The binding site on this target pairs two very different surfaces. One is the open edge of a β-strand, whose backbone can hydrogen-bond with a neighbouring strand. The other is a stretch rich in proline and glycine, which is smooth, offers few side chains to grip and has little charge to exploit. A binder has to satisfy both at once.

The target is the large ribosomal subunit protein uL11 from Candidatus Bathyarchaeota archaeon, and the sequence shown may be only one of its domains. The binder is a 94-residue minibinder. Every structure and every binding outcome below is computed, not measured, so whether any of these designs really binds is unknown.

Target sequence: MVEKTFNFIVNGGEATGGPPIGPALGPLGVNIMAIVNKINEETAEYQGVPVPVDVTIDTDSREFTVKVGMLSTFALITQALDIAKGSPTPNTEYVGDLTFDQVVGIARRKRDGLFSASLKSAVREIVGSCQSMGVTVEGQPGKVIQDQIAMGDFDSQLVE

Starting design: GYFNLGNIQIKQEKLEKDGKPYVRLTFVAPDGETATADLDKEELRNYKRDMEKAEARAKELGLTPEEMEVVLEFGVGNDEMFDWALERIKKRNQ

In the starting model, the binder's fourth strand runs along target residues K4 to N11. T34 and T36 pair with I9 and N7, backbone to backbone. Around that strand, L5, I8, F27 and A29 cover the target's P19, P23 and A24. Binder helices and a loop reach the glycines and prolines beyond. Each variant below changes the working design, meaning the best one so far.

## Variant 1: E33N

If E33N is introduced, the predicted verdict for binding is impairment, and the working design stays as it was. E33 sits on the binder's fourth strand, where it lies against the target's V10, N11 and P20 and its side chain hydrogen-bonds to the backbone of N11. Asparagine is shorter and uncharged, though still polar. The model does not place N33 reliably, so the contacts leave the loss unexplained.

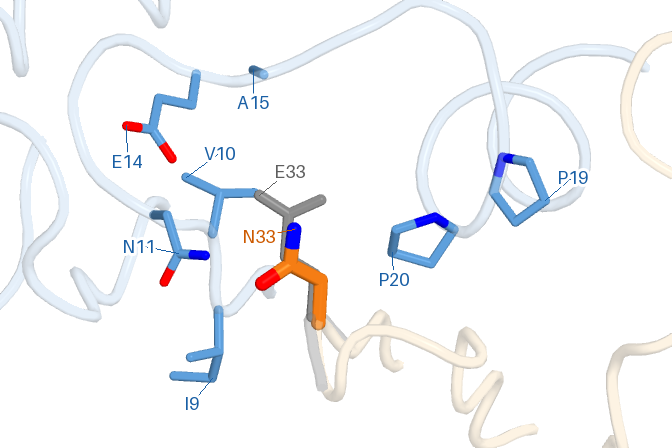
E33N in close-up, with the old side chain gray, the new one orange and target residues including V10, N11 and P20 blue. Here and below, any dashes link polar atoms that lie close in one sampled model; the text goes by what most predictions agree on, which may be fewer bonds.

## Variant 2: E43R

The binder bearing E43R is predicted to fall far short of the working design, which is kept. E43, on the binder's first helix, forms a salt bridge with the target's K4. Arginine reverses the charge at that position. No reliable pose emerges for R43, but the likely reason is simple: two positive charges repel where opposite charges used to attract.

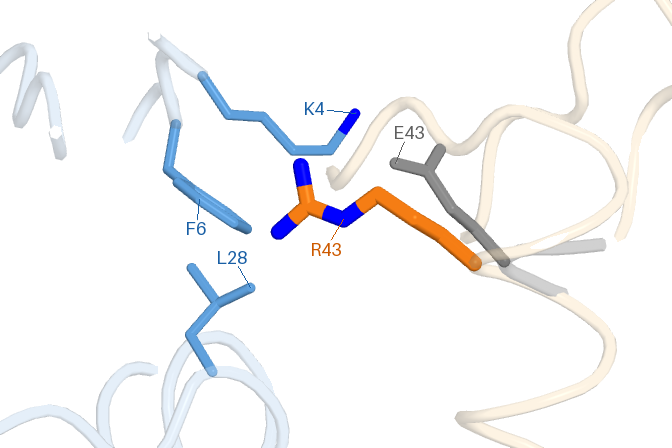
E43R laid onto the earlier design's pose, with target residues K4, F6 and L28.

## Variant 3: G77M

So here's the deal with the G77M variant: it is predicted to bind the target worse, and it is not carried forward. G77 lies in a binder loop, only grazing the target's G26 and P27. Methionine adds a long, flexible side chain where there was none. The new contacts can't be read with confidence, but the extra bulk may be hard to fit in such a close spot.

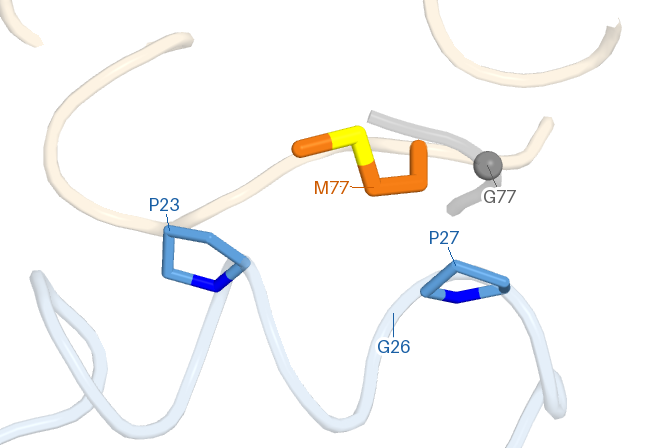
G77M in close-up, with target residues P23, G26 and P27.

## Variant 4: L5K/T36V

Relative to the working design, L5K/T36V makes the binder a much poorer predicted partner for the target, so the working design stands. L5, on the first strand, rests against the target's P23. T36, on the fourth, pairs with N7 through its backbone, a bond that does not depend on the threonine side chain. Lysine puts a positive charge against a nonpolar proline, which may be costly. Still, the two mutations came together, neither new residue is placed reliably, and the blame can't be divided.

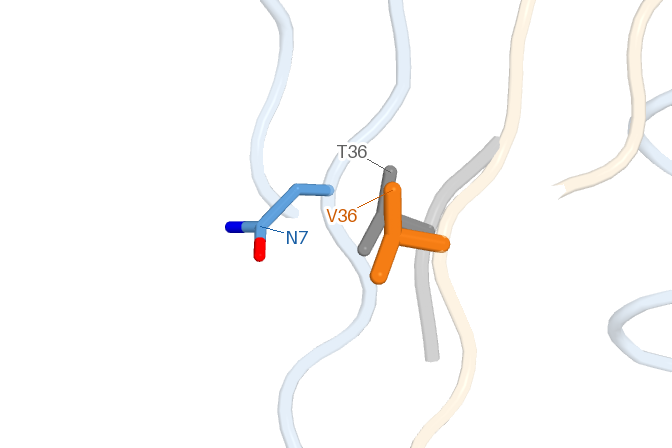
T36V in close-up, with target residue N7.

## Variant 5: D40T/L72V/F74Y

If D40T/L72V/F74Y is introduced, the predicted verdict for binding is improvement, and this becomes the working design. D40 in a loop and L72 on the second helix have no steady contact with the target, either before or after the change. F74, also on the second helix, covers the target's G17 and G18, and Y74 does the same. Tyrosine keeps the aromatic ring and adds a hydroxyl. Elsewhere, the binder's V76 gains a contact with P23. Which mutation deserves the credit is unknown.

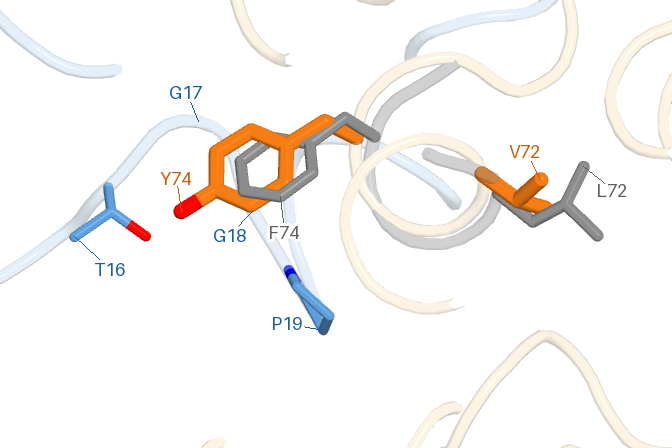
F74Y and L72V in close-up, with target residues T16, G17, G18 and P19.

## Variant 6: F27Y/G77Y

The binder bearing F27Y/G77Y is predicted to do far worse than the working design, which is retained. F27, on the third strand, covers the target's P23 and A24, while G77 skims G26 and P27. One mutation adds a hydroxyl to an aromatic ring, and the other puts a large ring where there was no side chain. Crowding at 77 is a plausible cause, but neither tyrosine has a dependable pose and the two effects can't be separated.

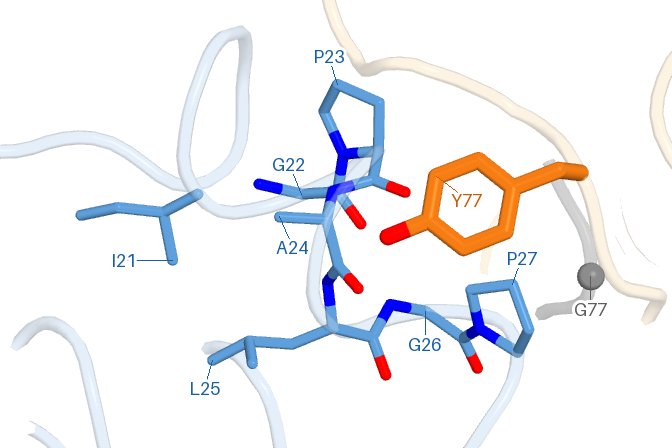
G77Y laid onto the earlier design's pose, with target residues including G22, P23, G26 and P27.

## Variant 7: Y47M

So here's the deal with the Y47M variant: it is predicted to bind the target worse, and the working design does not change. Y47, on the first helix, hydrogen-bonds through its side chain to the backbone of the target's P23 and also leans on P27. M47 keeps the P27 contact but loses the hydrogen bond, which methionine's side chain is poorly suited to replace. That loss probably matters. Nearby, V76 lets go of P23, and N78 gives up its hydrogen bond to the backbone of G26.

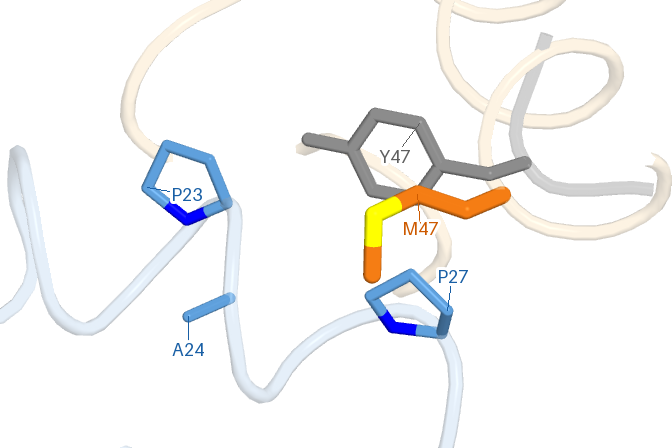
Y47M in close-up, with target residues P23, A24 and P27.

## Variant 8: E33L/E73L

Relative to the working design, E33L/E73L makes the binder a far poorer predicted match for the target, and it is dropped. L33 still touches V10, N11 and P20 and even adds I9, but the hydrogen bond to N11's backbone is gone. On the second helix, L73 touches P19 just as E73 did. N78 also loses its hydrogen bond to G26. More greasy contact evidently doesn't make up for the polar losses in this model, though the two leucines can't be judged separately.

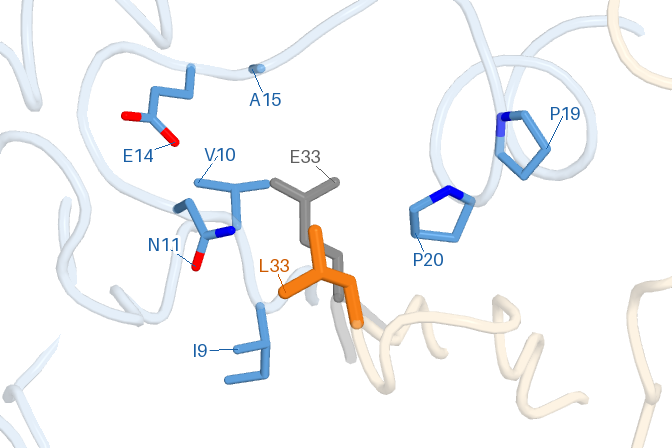
E33L in close-up, with target residues including I9, V10, N11 and P20.

## Variant 9: D38E

If D38E is introduced, the predicted verdict for binding is no change, and the working design is kept. D38 sits on the fourth strand, and its backbone hydrogen-bonds to the target's K4. E38 makes the same bond. That fits the result, because the mutation keeps the negative charge and lengthens a side chain that isn't the part making the bond.

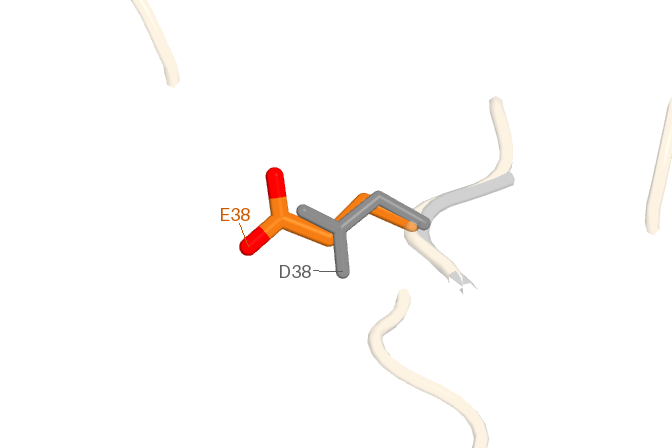
D38E in close-up, with no target residue close enough to be drawn.

## Variant 10: E33R/A37M/G77E

The binder bearing E33R/A37M/G77E is predicted to trail the working design by a wide margin, so nothing carries over. E33 contacts V10, N11 and P20, the small A37 on the same strand sits against F6, and G77 skims G26 and P27. The variant combines a charge reversal, a bulkier side chain and a new negative charge. None of the three has a trustworthy pose, so the loss can't be pinned on any one of them.

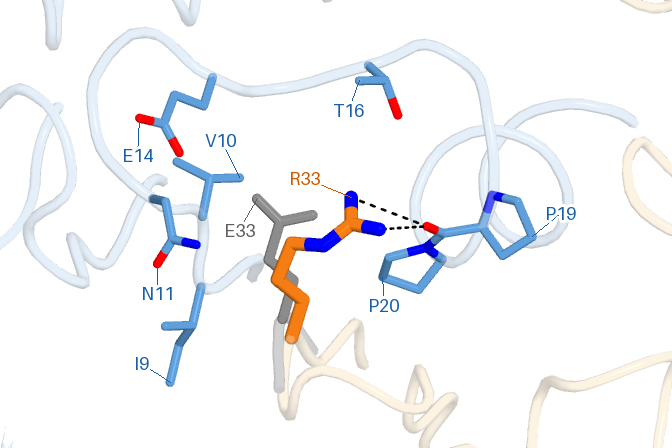
E33R in close-up, with target residues including V10, N11, E14 and P20.

## Variant 11: D31F/A37L/Y74L

So here's the deal with the D31F/A37L/Y74L variant: it is predicted to bind the target much worse, and the working design holds. D31, in a loop, has only slight contact with N11. A37 touches F6, and Y74 covers G17 and G18. Y74L removes an aromatic ring from above two glycines, which offer no side chains of their own to grip, and that may hurt. The poses are uncertain, however, and the other two mutations may share the blame.

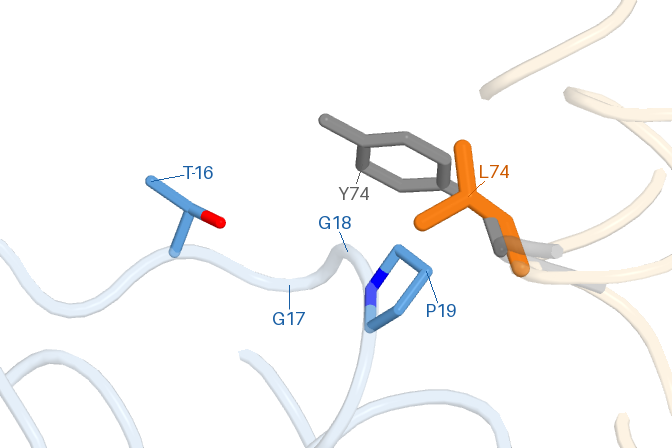
Y74L in close-up, with target residues T16, G17, G18 and P19.

## Variant 12: L5K/F27R/E43V

Relative to the working design, L5K/F27R/E43V makes the binder a far poorer predicted partner, and it is set aside. L5 and F27 both cover P23, with F27 reaching A24 as well, and E43 holds the salt bridge to K4. The variant puts two positive charges on a nonpolar patch and removes the negative charge facing K4. All of that plausibly hurts, though no pose is clear enough to show how much each mutation costs.

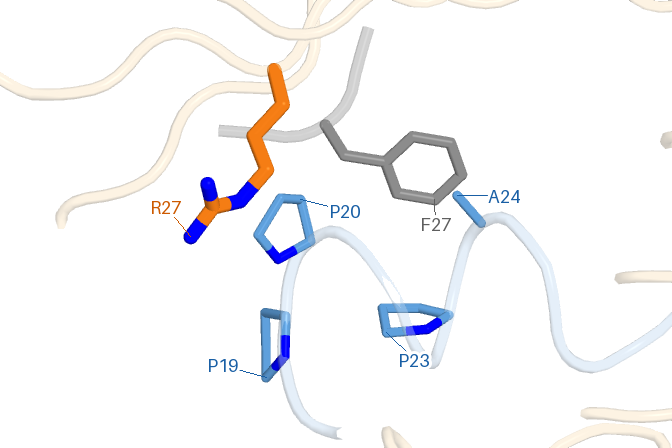
F27R laid onto the earlier design's pose, with target residues P19, P20, P23 and A24.

## Variant 13: I8T

If I8T is introduced, the predicted verdict for binding is improvement, and the mutation joins the working design. I8, on the second strand, touches P19 and P23. The smaller, more polar T8 keeps only P19, and N78 loses its hydrogen bond to the backbone of G26. The model therefore shows fewer contacts alongside a better prediction, and those contacts do not explain the gain.

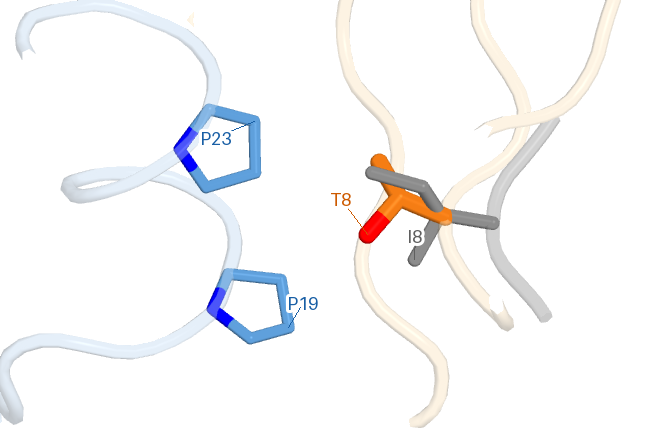
I8T in close-up, with target residues P19 and P23.

## Variant 14: G62D/E73D

The binder bearing G62D/E73D is predicted to outperform the working design, and takes its place. G62 lies in a loop with no steady target contact, and D62 has none either. On the second helix, D73 keeps both the negative charge and the contact with P19. Around them, T8 moves from P19 to P23, and P30 picks up P19. The two mutations arrived together, so the gain can't be assigned to either.

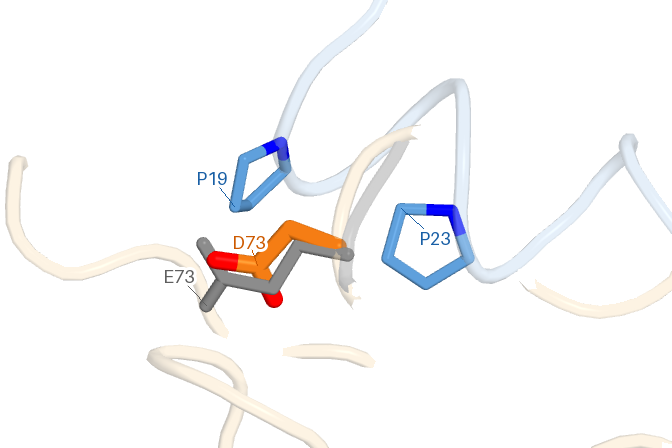
E73D in close-up, with target residues P19 and P23.

## Variant 15: L5N/E33D/G77L

So here's the deal with the L5N/E33D/G77L variant: it is predicted to bind the target far worse, and the working design remains. N5 loses its hold on P23, and D33 keeps only P20. L77 gains contacts with G22, P23 and G26, but the whole pose shifts. Y47's hydrogen bond to P23 disappears, as do V76's contact with P23 and N78's with G26. The new leucine contacts seem a poor trade for all that, though no single mutation can be blamed.

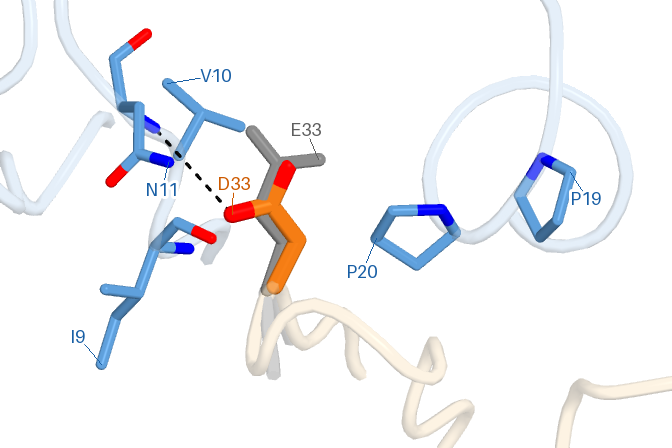
E33D in close-up, with target residues I9, V10, N11, P19 and P20.

## Variant 16: E33S/K90M

Relative to the working design, E33S/K90M makes the binder a roughly equivalent predicted partner for the target, so the working design is kept. S33 touches only P20, giving up V10, N11 and the hydrogen bond. A29 gains a contact with P20, which may partly compensate. K90, on the third helix, has no steady target contact, and neither does M90. E33's contacts look replaceable here, unless K90M is hiding a cost.

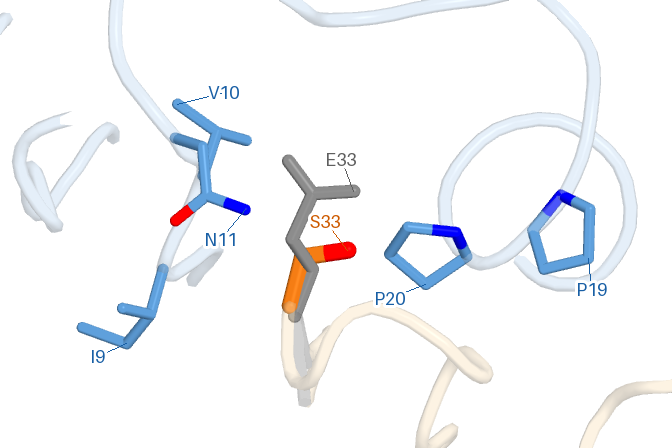
E33S in close-up, with target residues I9, V10, N11, P19 and P20.

## Variant 17: F27Q/P30N

If F27Q/P30N is introduced, the predicted verdict for binding is severe impairment, and the working design is unchanged. F27 covers P23 and A24, and P30, in the loop that follows, touches P19. Both mutations swap a nonpolar side chain for a polar amide, which probably suits this proline-rich patch less well. With neither new residue reliably placed, their shares stay unknown.

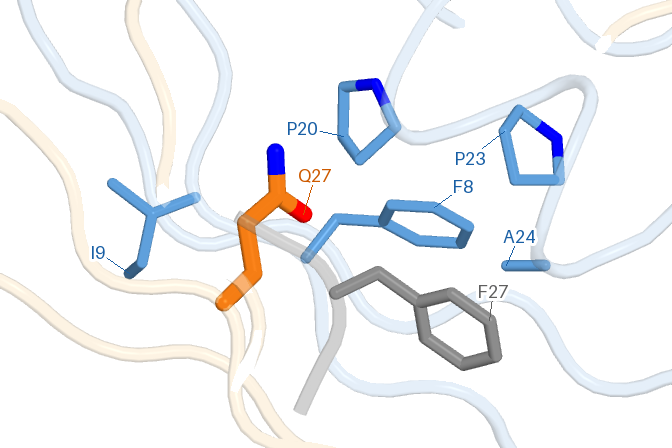
F27Q laid onto the earlier design's pose, with target residues including I9, P20, P23 and A24.

## The best design

The overall best is the G62D/E73D variant, which also carries D40T, L72V, F74Y and I8T. It is predicted to bind far better than the starting design.

Final design: GYFNLGNTQIKQEKLEKDGKPYVRLTFVAPDGETATADLTKEELRNYKRDMEKAEARAKELDLTPEEMEVVVDYGVGNDEMFDWALERIKKRNQ

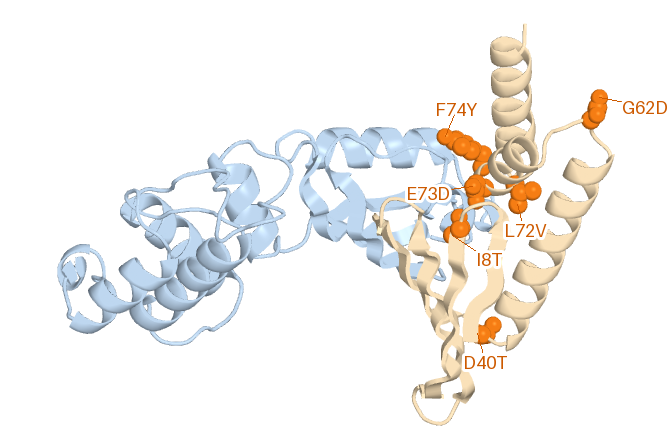
The whole final complex, with the target pale blue, the binder pale orange and the side chains that differ from the start shown as orange spheres.

## What this target wants from a binder

The predictions favor a binder strand paired with the target's K4 to N11 edge. T34, T36 and D38 do this through their backbones, and D38E shows that one side chain there can change freely. A37, beside F6, is best left small, though larger residues were tried only in combinations.

Facing K4, the predictions favor a negative charge at 43. Reversing it is costly even as a lone mutation. Y47 should keep a side chain that can hydrogen-bond to P23's backbone.

Over P23 and A24, the safest choice is to keep L5 and F27 as they are. Every variant that changed either was predicted to be far worse, but always with other mutations present. Position 8 is different, since threonine alone beats isoleucine there. An aromatic residue at 74 suits G17 and G18, and a short acidic one at 73 is compatible with P19, though neither was tested alone.

G77 should stay glycine: methionine alone hurts, and every larger replacement came in a losing combination. Position 33 is less settled. Asparagine alone hurts, while serine, alongside K90M, holds level. Above all, avoid positive charge near K4 and bulk at 77, and don't assume that more contacts mean better predicted binding.